# Mutating a nanobody against a Vibrionaceae phage tail protein

Target, a phage tail protein from Vibrionaceae: MEIFEIKLGNSIGPVKLGMTETEVNNVIGAPDCIYGHRHHFLDGLMVDFDNEGRVEFIEAAASELFSTTLLGFDVHRTLATNVLERIQLEGNYDHSDPELGYSYVFKELQLSFWRPTLPDLEEGERLYFQSVAIAAEGYFE

Starting nanobody: DVQLQASGGGSVQAGGSLRLSCVASQNIRQFPQLGWYRQVPGSQRERVALIHNFDPYLAGSVEGRFTISRDNAKNSIYLQMNNLKPEDSAVYYCRAKGRHVYWGQGTQVTVSS

Here is the predicted structure of the unmutated complex.
Amino acid sequence: MEIFEIKLGNSIGPVKLGMTETEVNNVIGAPDCIYGHRHHFLDGLMVDFDNEGRVEFIEAAASELFSTTLLGFDVHRTLATNVLERIQLEGNYDHSDPELGYSYVFKELQLSFWRPTLPDLEEGERLYFQSVAIAAEGYFE
Amino acid sequence: DVQLQASGGGSVQAGGSLRLSCVASQNIRQFPQLGWYRQVPGSQRERVALIHNFDPYLAGSVEGRFTISRDNAKNSIYLQMNNLKPEDSAVYYCRAKGRHVYWGQGTQVTVSS
């Protein structure tokens, strides 16, 4: 299983913010599919290009082909509450976000976590984030 | 600049069906999130259905009755609403989110008992 480390403000695994399409393809191969400015790789890595053809947003979903780590822990296999607790030592998330609970946006870190549903009374099934993303400076306003 | 045109609302008796459509002015394939929200006067908009990347998610209150889908060739997303109940009455808004958030103008659904 491939391990993709998140380097905040910079990269997820081999894909860096600011790369061209050619540079991305050189480091992780051809995309599985392309939808507009969004390229999909490895059944869970999504890369968005800005209007100038540069990577502005990288999203890593939970995948069986790779794991995604930040600060030494797996972001998709660590309880969401523990992920938030650890990241809050580095920065704060936007408490005024109307999607709060589903989405946690750390604007100062240009980092976000997402899950499709809120925790329910049966706690065991929805305790993890489904995706994590980093973005170019100013992307999350 | 993205424009979303929602349509397909109307009045129906409880148990009936409606299909909402939302046509985008640009390629919807560029949006990681496409969804339907609804709002009753005096309340906040609530998420009804969402496609994140390729996976659909339904609110618990509509699961089993509503289905969200997309047609990339027509730049459209749909909400099929079956077995409608009076509590489903609301203005329904489509939403597309990538770097920016875009909303449709809304379409009224009214379900009478």

The site was a set of strands and loops offering aromatic surfaces (target Tyr35, Trp114 and Tyr139), acids (target Glu56, Glu59 and Glu99) and a positive charge (target Arg38). The nanobody met it with all three CDR loops and with framework residues Tyr37 and Arg47.

Numbering is sequential along each chain rather than by an antibody scheme, and every mutation was in the binder. Nothing here was measured: structures and binding outcomes alike were computed predictions.

## Design 1: Thr for Gln30, Asp for Pro32

The first design put threonine in place of Gln30 and aspartate in place of Pro32, both in CDR1. Gln30 had grazed target Tyr35, Gly36 and His37, while Pro32 had rested on target Arg38.

It was predicted to bind about as well as the start, which was retained. Thr30 packed against target His37, and framework Arg70 and Asn72 reached target Tyr35. Asp32 formed a salt bridge with target Arg38 but sat near target Glu59, so repulsion may have offset the gains.

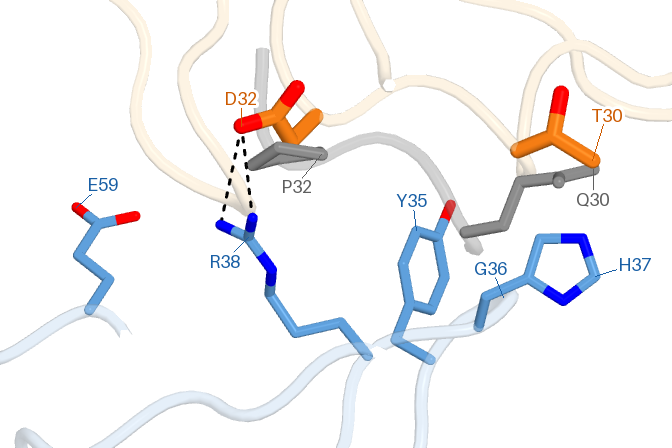
Aspartate in place of Pro32 and threonine in place of Gln30 (old side chains gray, new orange), with target His37, Arg38 and Glu59 in blue. The close-ups each come from a single predicted structure, whose polar contacts are dashed; a bond that most other predictions lack is treated as absent in the text.

## Design 2: His for Asn53, Trp for Phe54

In CDR2, histidine went in place of Asn53 and tryptophan in place of Phe54. Asn53 had hydrogen-bonded to target Arg38, and Phe54 had lain against target Cys33, Tyr35 and His40.

Predicted binding was far worse than for the start. No reliable pose emerged, though the larger side chains may have crowded this patch.

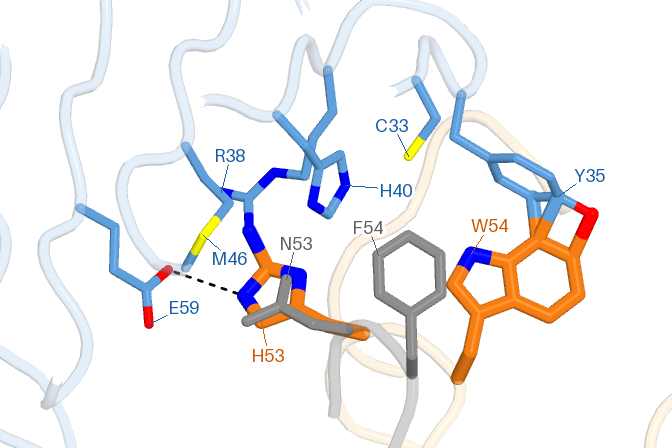
Histidine in place of Asn53 and tryptophan in place of Phe54, with target Tyr35, Arg38 and His40.

## Design 3: Leu for Gln30, Gly for Pro32, Val for Arg99

This design had leucine in place of Gln30, glycine in place of Pro32 and valine in place of Arg99. The first two had sat by target His37 and Arg38. Arg99, in CDR3, had formed a salt bridge with target Glu56, hydrogen-bonded to the backbone of target Gly138 and leaned on target Tyr139.

The variant was predicted to bind far worse and could not be placed confidently. Losing the salt bridge was one plausible cause, and a loop loosened by glycine another.

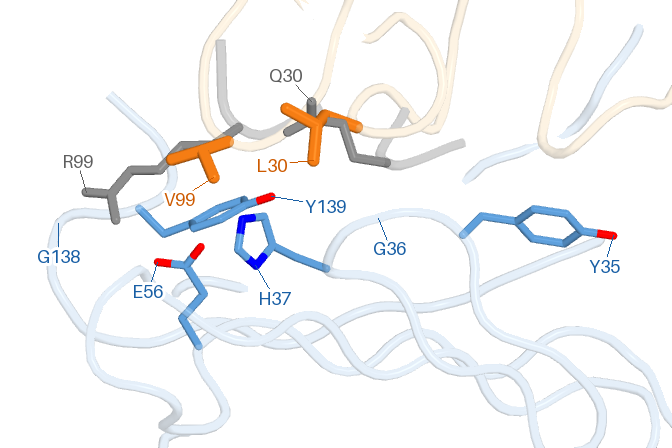
Valine in place of Arg99 and leucine in place of Gln30, with target His37, Glu56 and Tyr139.

## Design 4: Val for Gln30, Ser for Arg95

Valine in place of Gln30 came with serine in place of Arg95, in CDR3. Both originals had made only glancing contacts, Gln30 around target His37 and Arg95 with target Glu99.

The pair was predicted to bind worse than the start. Val30 packed against target His37, but Ser95 made no lasting contact. Positive charge near target Glu99 may have mattered more than the light contact suggested.

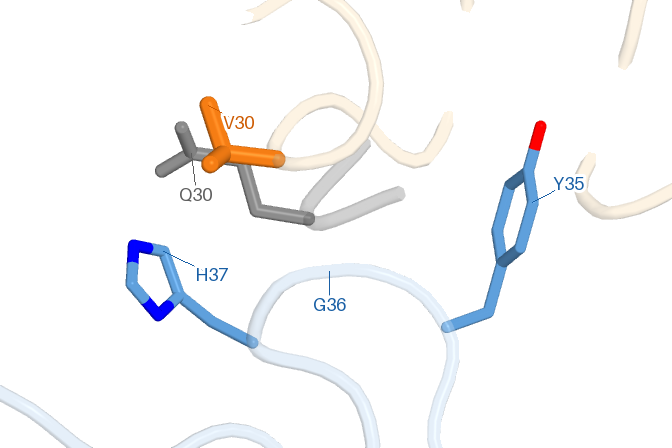
Valine in place of Gln30, with target Tyr35, Gly36 and His37.

## Design 5: Asp for Asn53, Tyr for Arg99

Aspartate went in place of Asn53, the partner of target Arg38, and tyrosine in place of Arg99, the partner of target Glu56.

Binding was predicted to be worse. Asp53 gained a salt bridge to target Arg38, but Tyr99 merely packed against target Glu56 and Tyr139, and His52 lost its hydrogen bond to target Glu59. The losses at those two acids probably outweighed the new charge pair.

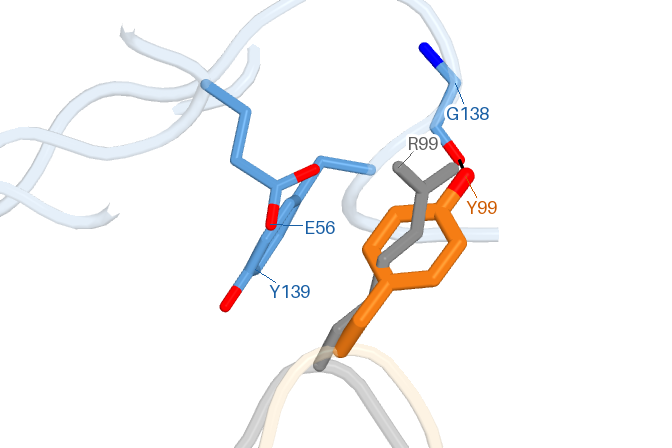
Tyrosine in place of Arg99, with target Glu56, Gly138 and Tyr139.

## Design 6: Asp for Asn27, Arg for Asn53, Asp for Tyr57

The mutations were aspartate in place of Asn27, arginine in place of Asn53 and aspartate in place of Tyr57. Asn27 in CDR1 had lacked a steady partner, Asn53 had bonded to target Arg38, and Tyr57 in CDR2 had covered target Trp114 and Pro116.

This design was predicted to bind far worse, with no dependable pose. Arg53 may have repelled target Arg38, and aspartate was a poor substitute for an aromatic ring.

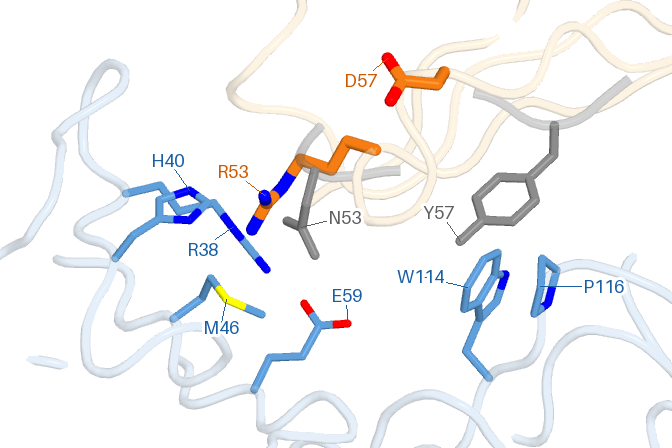
Arginine in place of Asn53 and aspartate in place of Tyr57, with target Arg38, Trp114 and Pro116.

## Design 7: Asp for His52 and Arg99

Aspartate went in place of both His52 and Arg99. His52, in CDR2, had hydrogen-bonded to target Glu59 and touched target Trp114, while Arg99 had paired with target Glu56.

Predicted binding fell far below that of the start. The pose was uncertain, but acids facing acids were the likely problem.

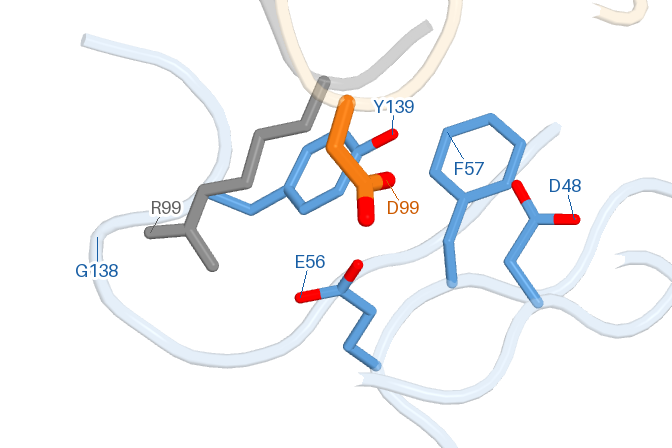
Aspartate in place of Arg99, laid onto the earlier design's pose, with target Asp48, Glu56 and Tyr139.

## Design 8: Ala for Gly98, Tyr for His100

CDR3 received alanine in place of Gly98 and tyrosine in place of His100. Gly98 had brushed target Tyr139, and His100 had made no consistent contact.

This one was predicted to bind better and became the best design so far, with both mutations carried forward. Neither new residue added a contact, although framework Arg70 now packed against and hydrogen-bonded to target Tyr35. Alanine may have steadied the loop, but the local contacts did not explain the gain.

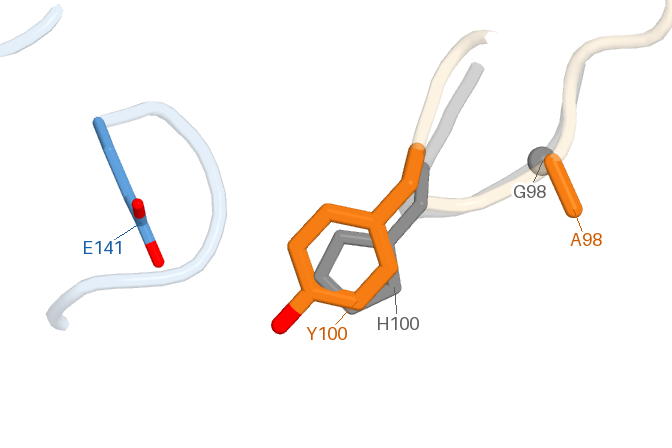
Alanine in place of Gly98 and tyrosine in place of His100, with target Glu141.

## Design 9: Lys for Pro32, Gly for His52

Next came lysine in place of Pro32, which had rested on target Arg38, and glycine in place of His52, which had engaged target Glu59 and Trp114.

Against design 8, it was predicted to bind far worse, and its placement was unreliable. Lysine may have repelled target Arg38, while glycine left no side chain for the histidine's former partners.

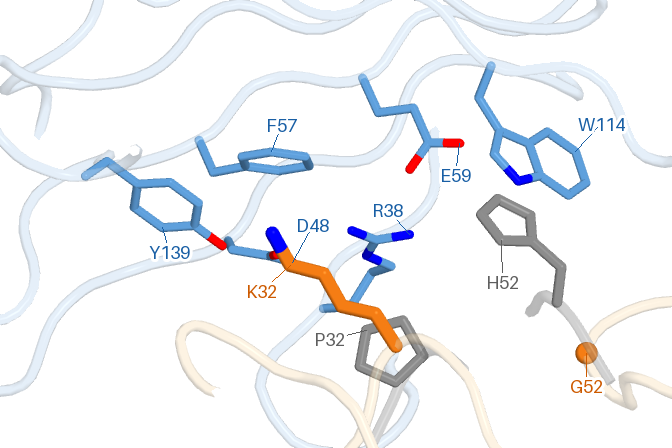
Lysine in place of Pro32 and glycine in place of His52, laid onto the earlier design's pose, with target Arg38, Glu59 and Trp114.

## Design 10: Leu for Phe54, His for Arg99

Leucine in place of Phe54 was paired with histidine in place of Arg99. Phe54 had covered target Cys33, Tyr35 and His40, and in design 8 Arg99 had bridged to target Glu56 and Glu141.

The prediction was for far worse binding, without a trustworthy pose. Histidine, shorter and mostly neutral, probably could not sustain those salt bridges, and leucine lacked a flat ring for packing.

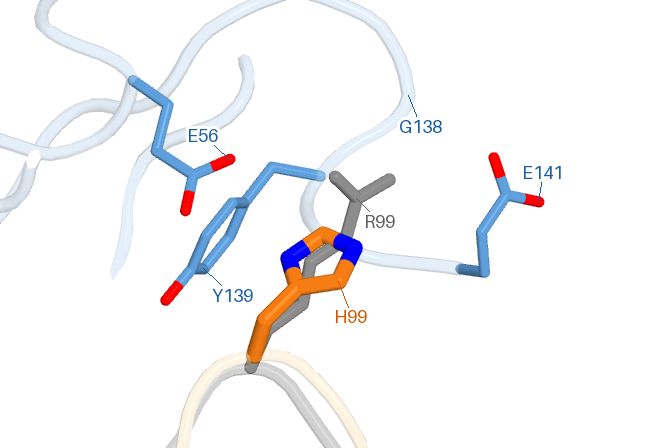
Histidine in place of Arg99, with target Glu56, Tyr139 and Glu141.

## Design 11: Leu for Phe54, Pro for Tyr100

Leucine again went in place of Phe54, beside target Cys33, Tyr35 and His40, now with proline in place of Tyr100, which had no steady partner.

It too was predicted to bind far worse and lacked a clear pose. With Arg99 intact, suspicion fell on the missing phenylalanine ring, although proline could also have distorted CDR3.

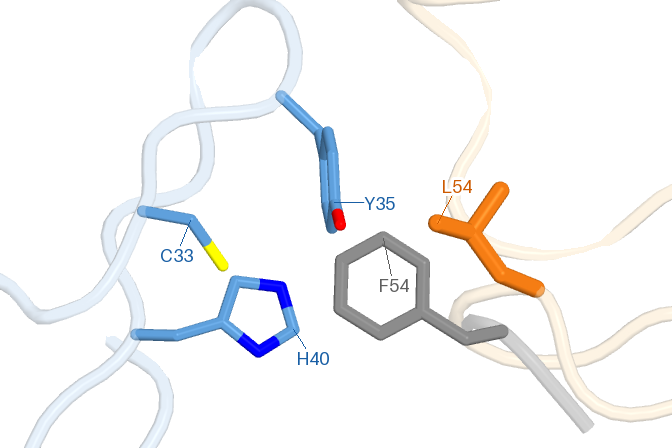
Leucine in place of Phe54, with target Cys33, Tyr35 and His40.

## Design 12: Thr for Arg29, Met for Leu50

This design used threonine in place of Arg29 and methionine in place of Leu50. Arg29 in CDR1 had leaned on target Tyr35, and Leu50 in CDR2 had just reached target Trp114.

Predicted to bind better than design 8, it became the best design so far, and both mutations were kept. The new residues made the same contacts as the old, leaving the improvement unexplained.

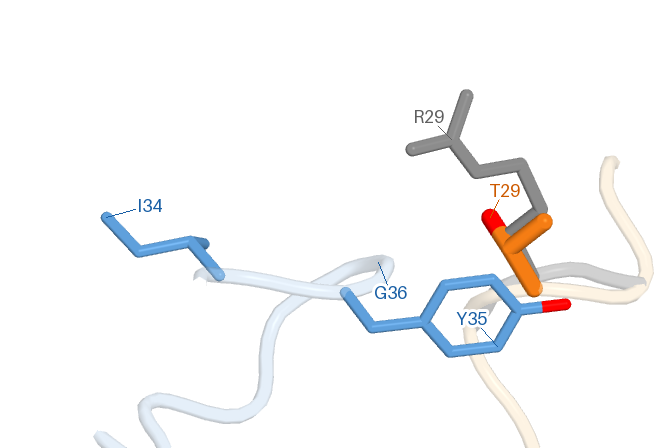
Threonine in place of Arg29, with target Ile34, Tyr35 and Gly36.

## Design 13: Tyr for Phe54, Ile for Tyr57, Trp for Arg99

Here tyrosine stood in place of Phe54, isoleucine in place of Tyr57 and tryptophan in place of Arg99. The originals had held the patches around target Tyr35, Trp114 and Glu56, respectively.

The combination was predicted to bind far worse than design 12. No convincing pose was found, and with three patches disturbed, no single mutation could be blamed.

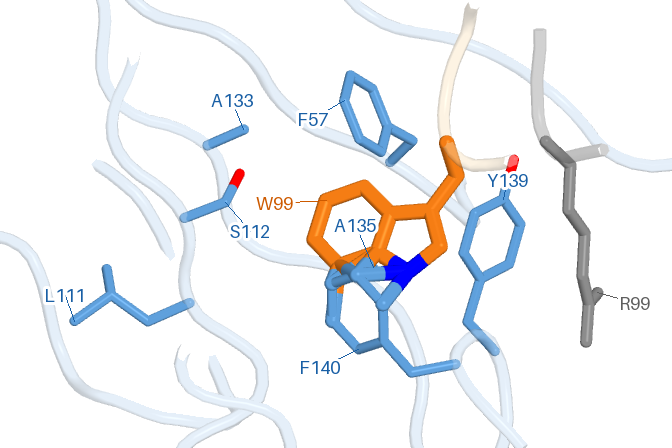
Tryptophan in place of Arg99, with target Phe57, Tyr139 and Phe140.

## Design 14: Arg for Thr29, Leu for Met50, Gly for Ala98

Three starting residues returned: arginine in place of Thr29, leucine in place of Met50 and glycine in place of Ala98. Thr29 had packed against target Tyr35, while Met50 and Ala98 had skimmed target Trp114 and Tyr139, respectively.

Binding was predicted to be far worse. The restored residues kept those partners, but framework Arg70 and Asn72 lost hold of target Tyr35. This suggested that the mutations acted indirectly, through loop shape or how the nanobody sat.

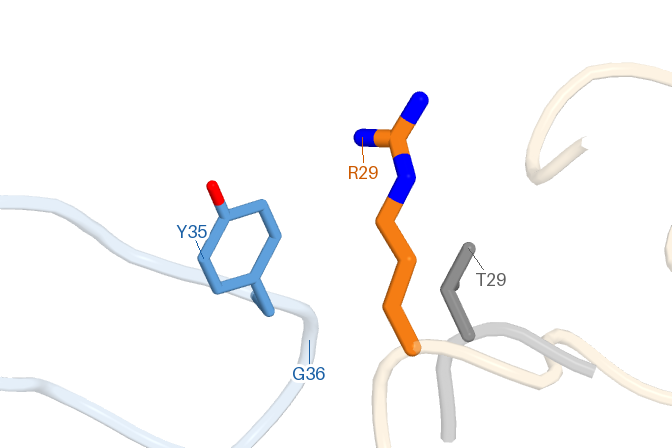
Arginine in place of Thr29, with target Tyr35 and Gly36.

## Design 15: His for Arg95, Glu for Arg99

Histidine went in place of Arg95, which by now packed against target Glu99, and glutamate in place of Arg99, the salt-bridge partner of target Glu56.

This variant was predicted to bind far worse than design 12. His95 hydrogen-bonded to target Glu99, and contacts shifted elsewhere, but the binder's new Glu99 sat close to target Glu56. Turning attraction into repulsion was the likeliest cause.

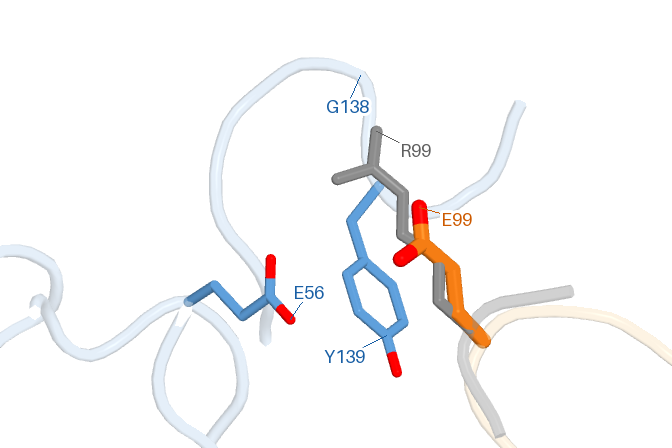
Glutamate in place of Arg99, with target Glu56, Gly138 and Tyr139.

## Design 16: Asn for Gln30, Leu for Met50, Lys for His52

The mutations were asparagine in place of Gln30, leucine in place of Met50 and lysine in place of His52. Gln30 had grazed target Gly36 and His37, Met50 had brushed target Trp114, and His52 had engaged target Glu59 and Trp114.

It was predicted to bind better and replaced design 12 as the best design so far. Lys52 formed a salt bridge with target Glu59, hydrogen-bonded to target Ser131 and lay against target Trp114. Asn30 hydrogen-bonded to target His37, while Leu50 stayed peripheral. Lysine's charged tip and greasy stem seemed well suited to an acid beside an aromatic ring, though its contribution was not isolated.

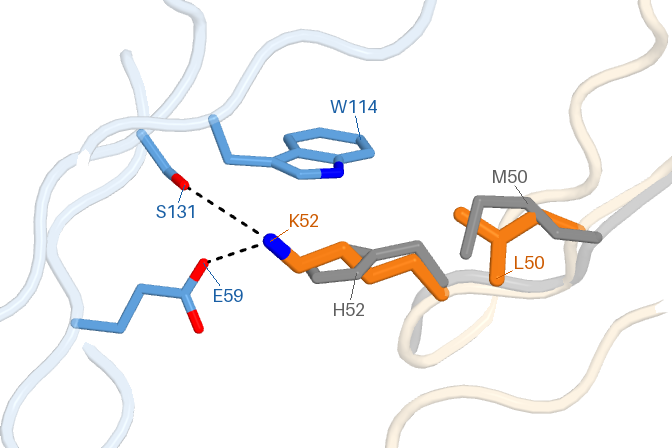
Lysine in place of His52 and leucine in place of Met50, with target Glu59, Trp114 and Ser131.

## Design 17: Arg for Thr29, Thr for Asn53, Lys for Arg95

Arginine went in place of Thr29, threonine in place of Asn53 and lysine in place of Arg95. Thr29 had touched target Tyr35, Asn53 had contacted target Arg38 and His40, and Arg95 had met target Glu99.

Compared with design 16, it was predicted to bind worse. Lys95 gained a salt bridge to target Glu99, and Arg29 stayed on target Tyr35. However, Thr53 shifted to that tyrosine, and Phe54 lost target Cys33 and His40, so disrupted CDR2 packing probably outweighed the gain.

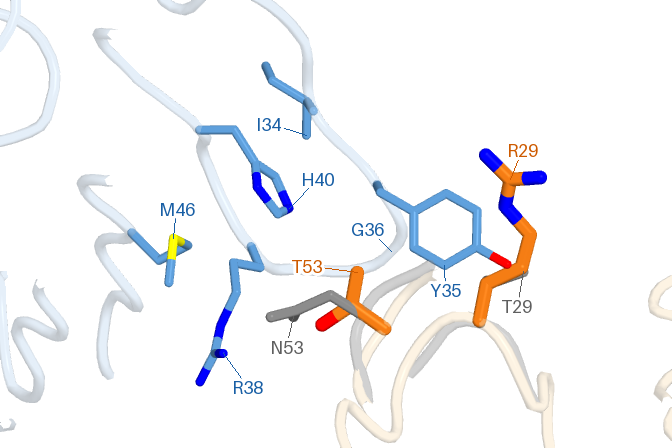
Threonine in place of Asn53 and arginine in place of Thr29, with target Tyr35, Arg38 and His40.

## The overall best and what the predictions favored

Design 16 was the overall best, predicted to bind far better than the start through a confidently modelled interface. Its retained changes were Thr29, Asn30, Lys52, Ala98 and Tyr100.

Final sequence: DVQLQASGGGSVQAGGSLRLSCVASQNITNFPQLGWYRQVPGSQRERVALIKNFDPYLAGSVEGRFTISRDNAKNSIYLQMNNLKPEDSAVYYCRAKARYVYWGQGTQVTVSS

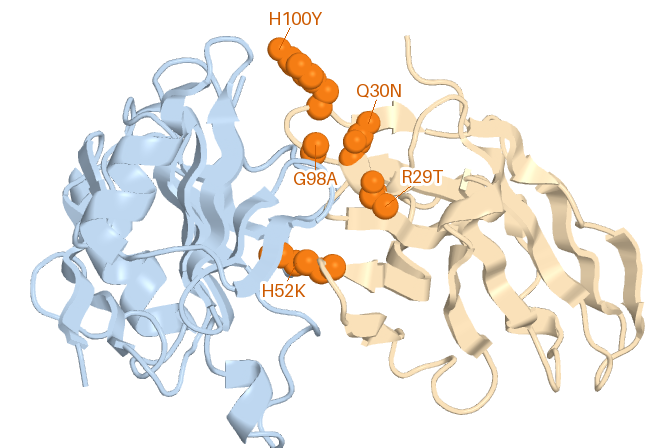
The final complex, with the target pale blue, the binder pale orange and side chains differing from the start as orange spheres.

The predictions favored long, positive side chains facing the target's acids: Lys52 at target Glu59, Arg95 at target Glu99 and Arg99 at target Glu56. Every design that replaced Arg99 fared worse, though each also carried other mutations.

They also favored keeping aromatic Phe54 on target Cys33, Tyr35 and His40, and Tyr57 on target Trp114 and Pro116. Small amides suited positions 30 and 53, hydrogen-bonding to target His37 and Arg38. The framework contributed too, with Tyr37 at target Glu99, Arg47 at target Tyr102 and Pro116, and Arg70 and Asn72 joining CDR1's Thr29 around target Tyr35.

On this computed evidence, the things to avoid were acids at binder positions 52 and 99, positive charges facing target Arg38, and changes that stripped or crowded the aromatic packing of CDR2.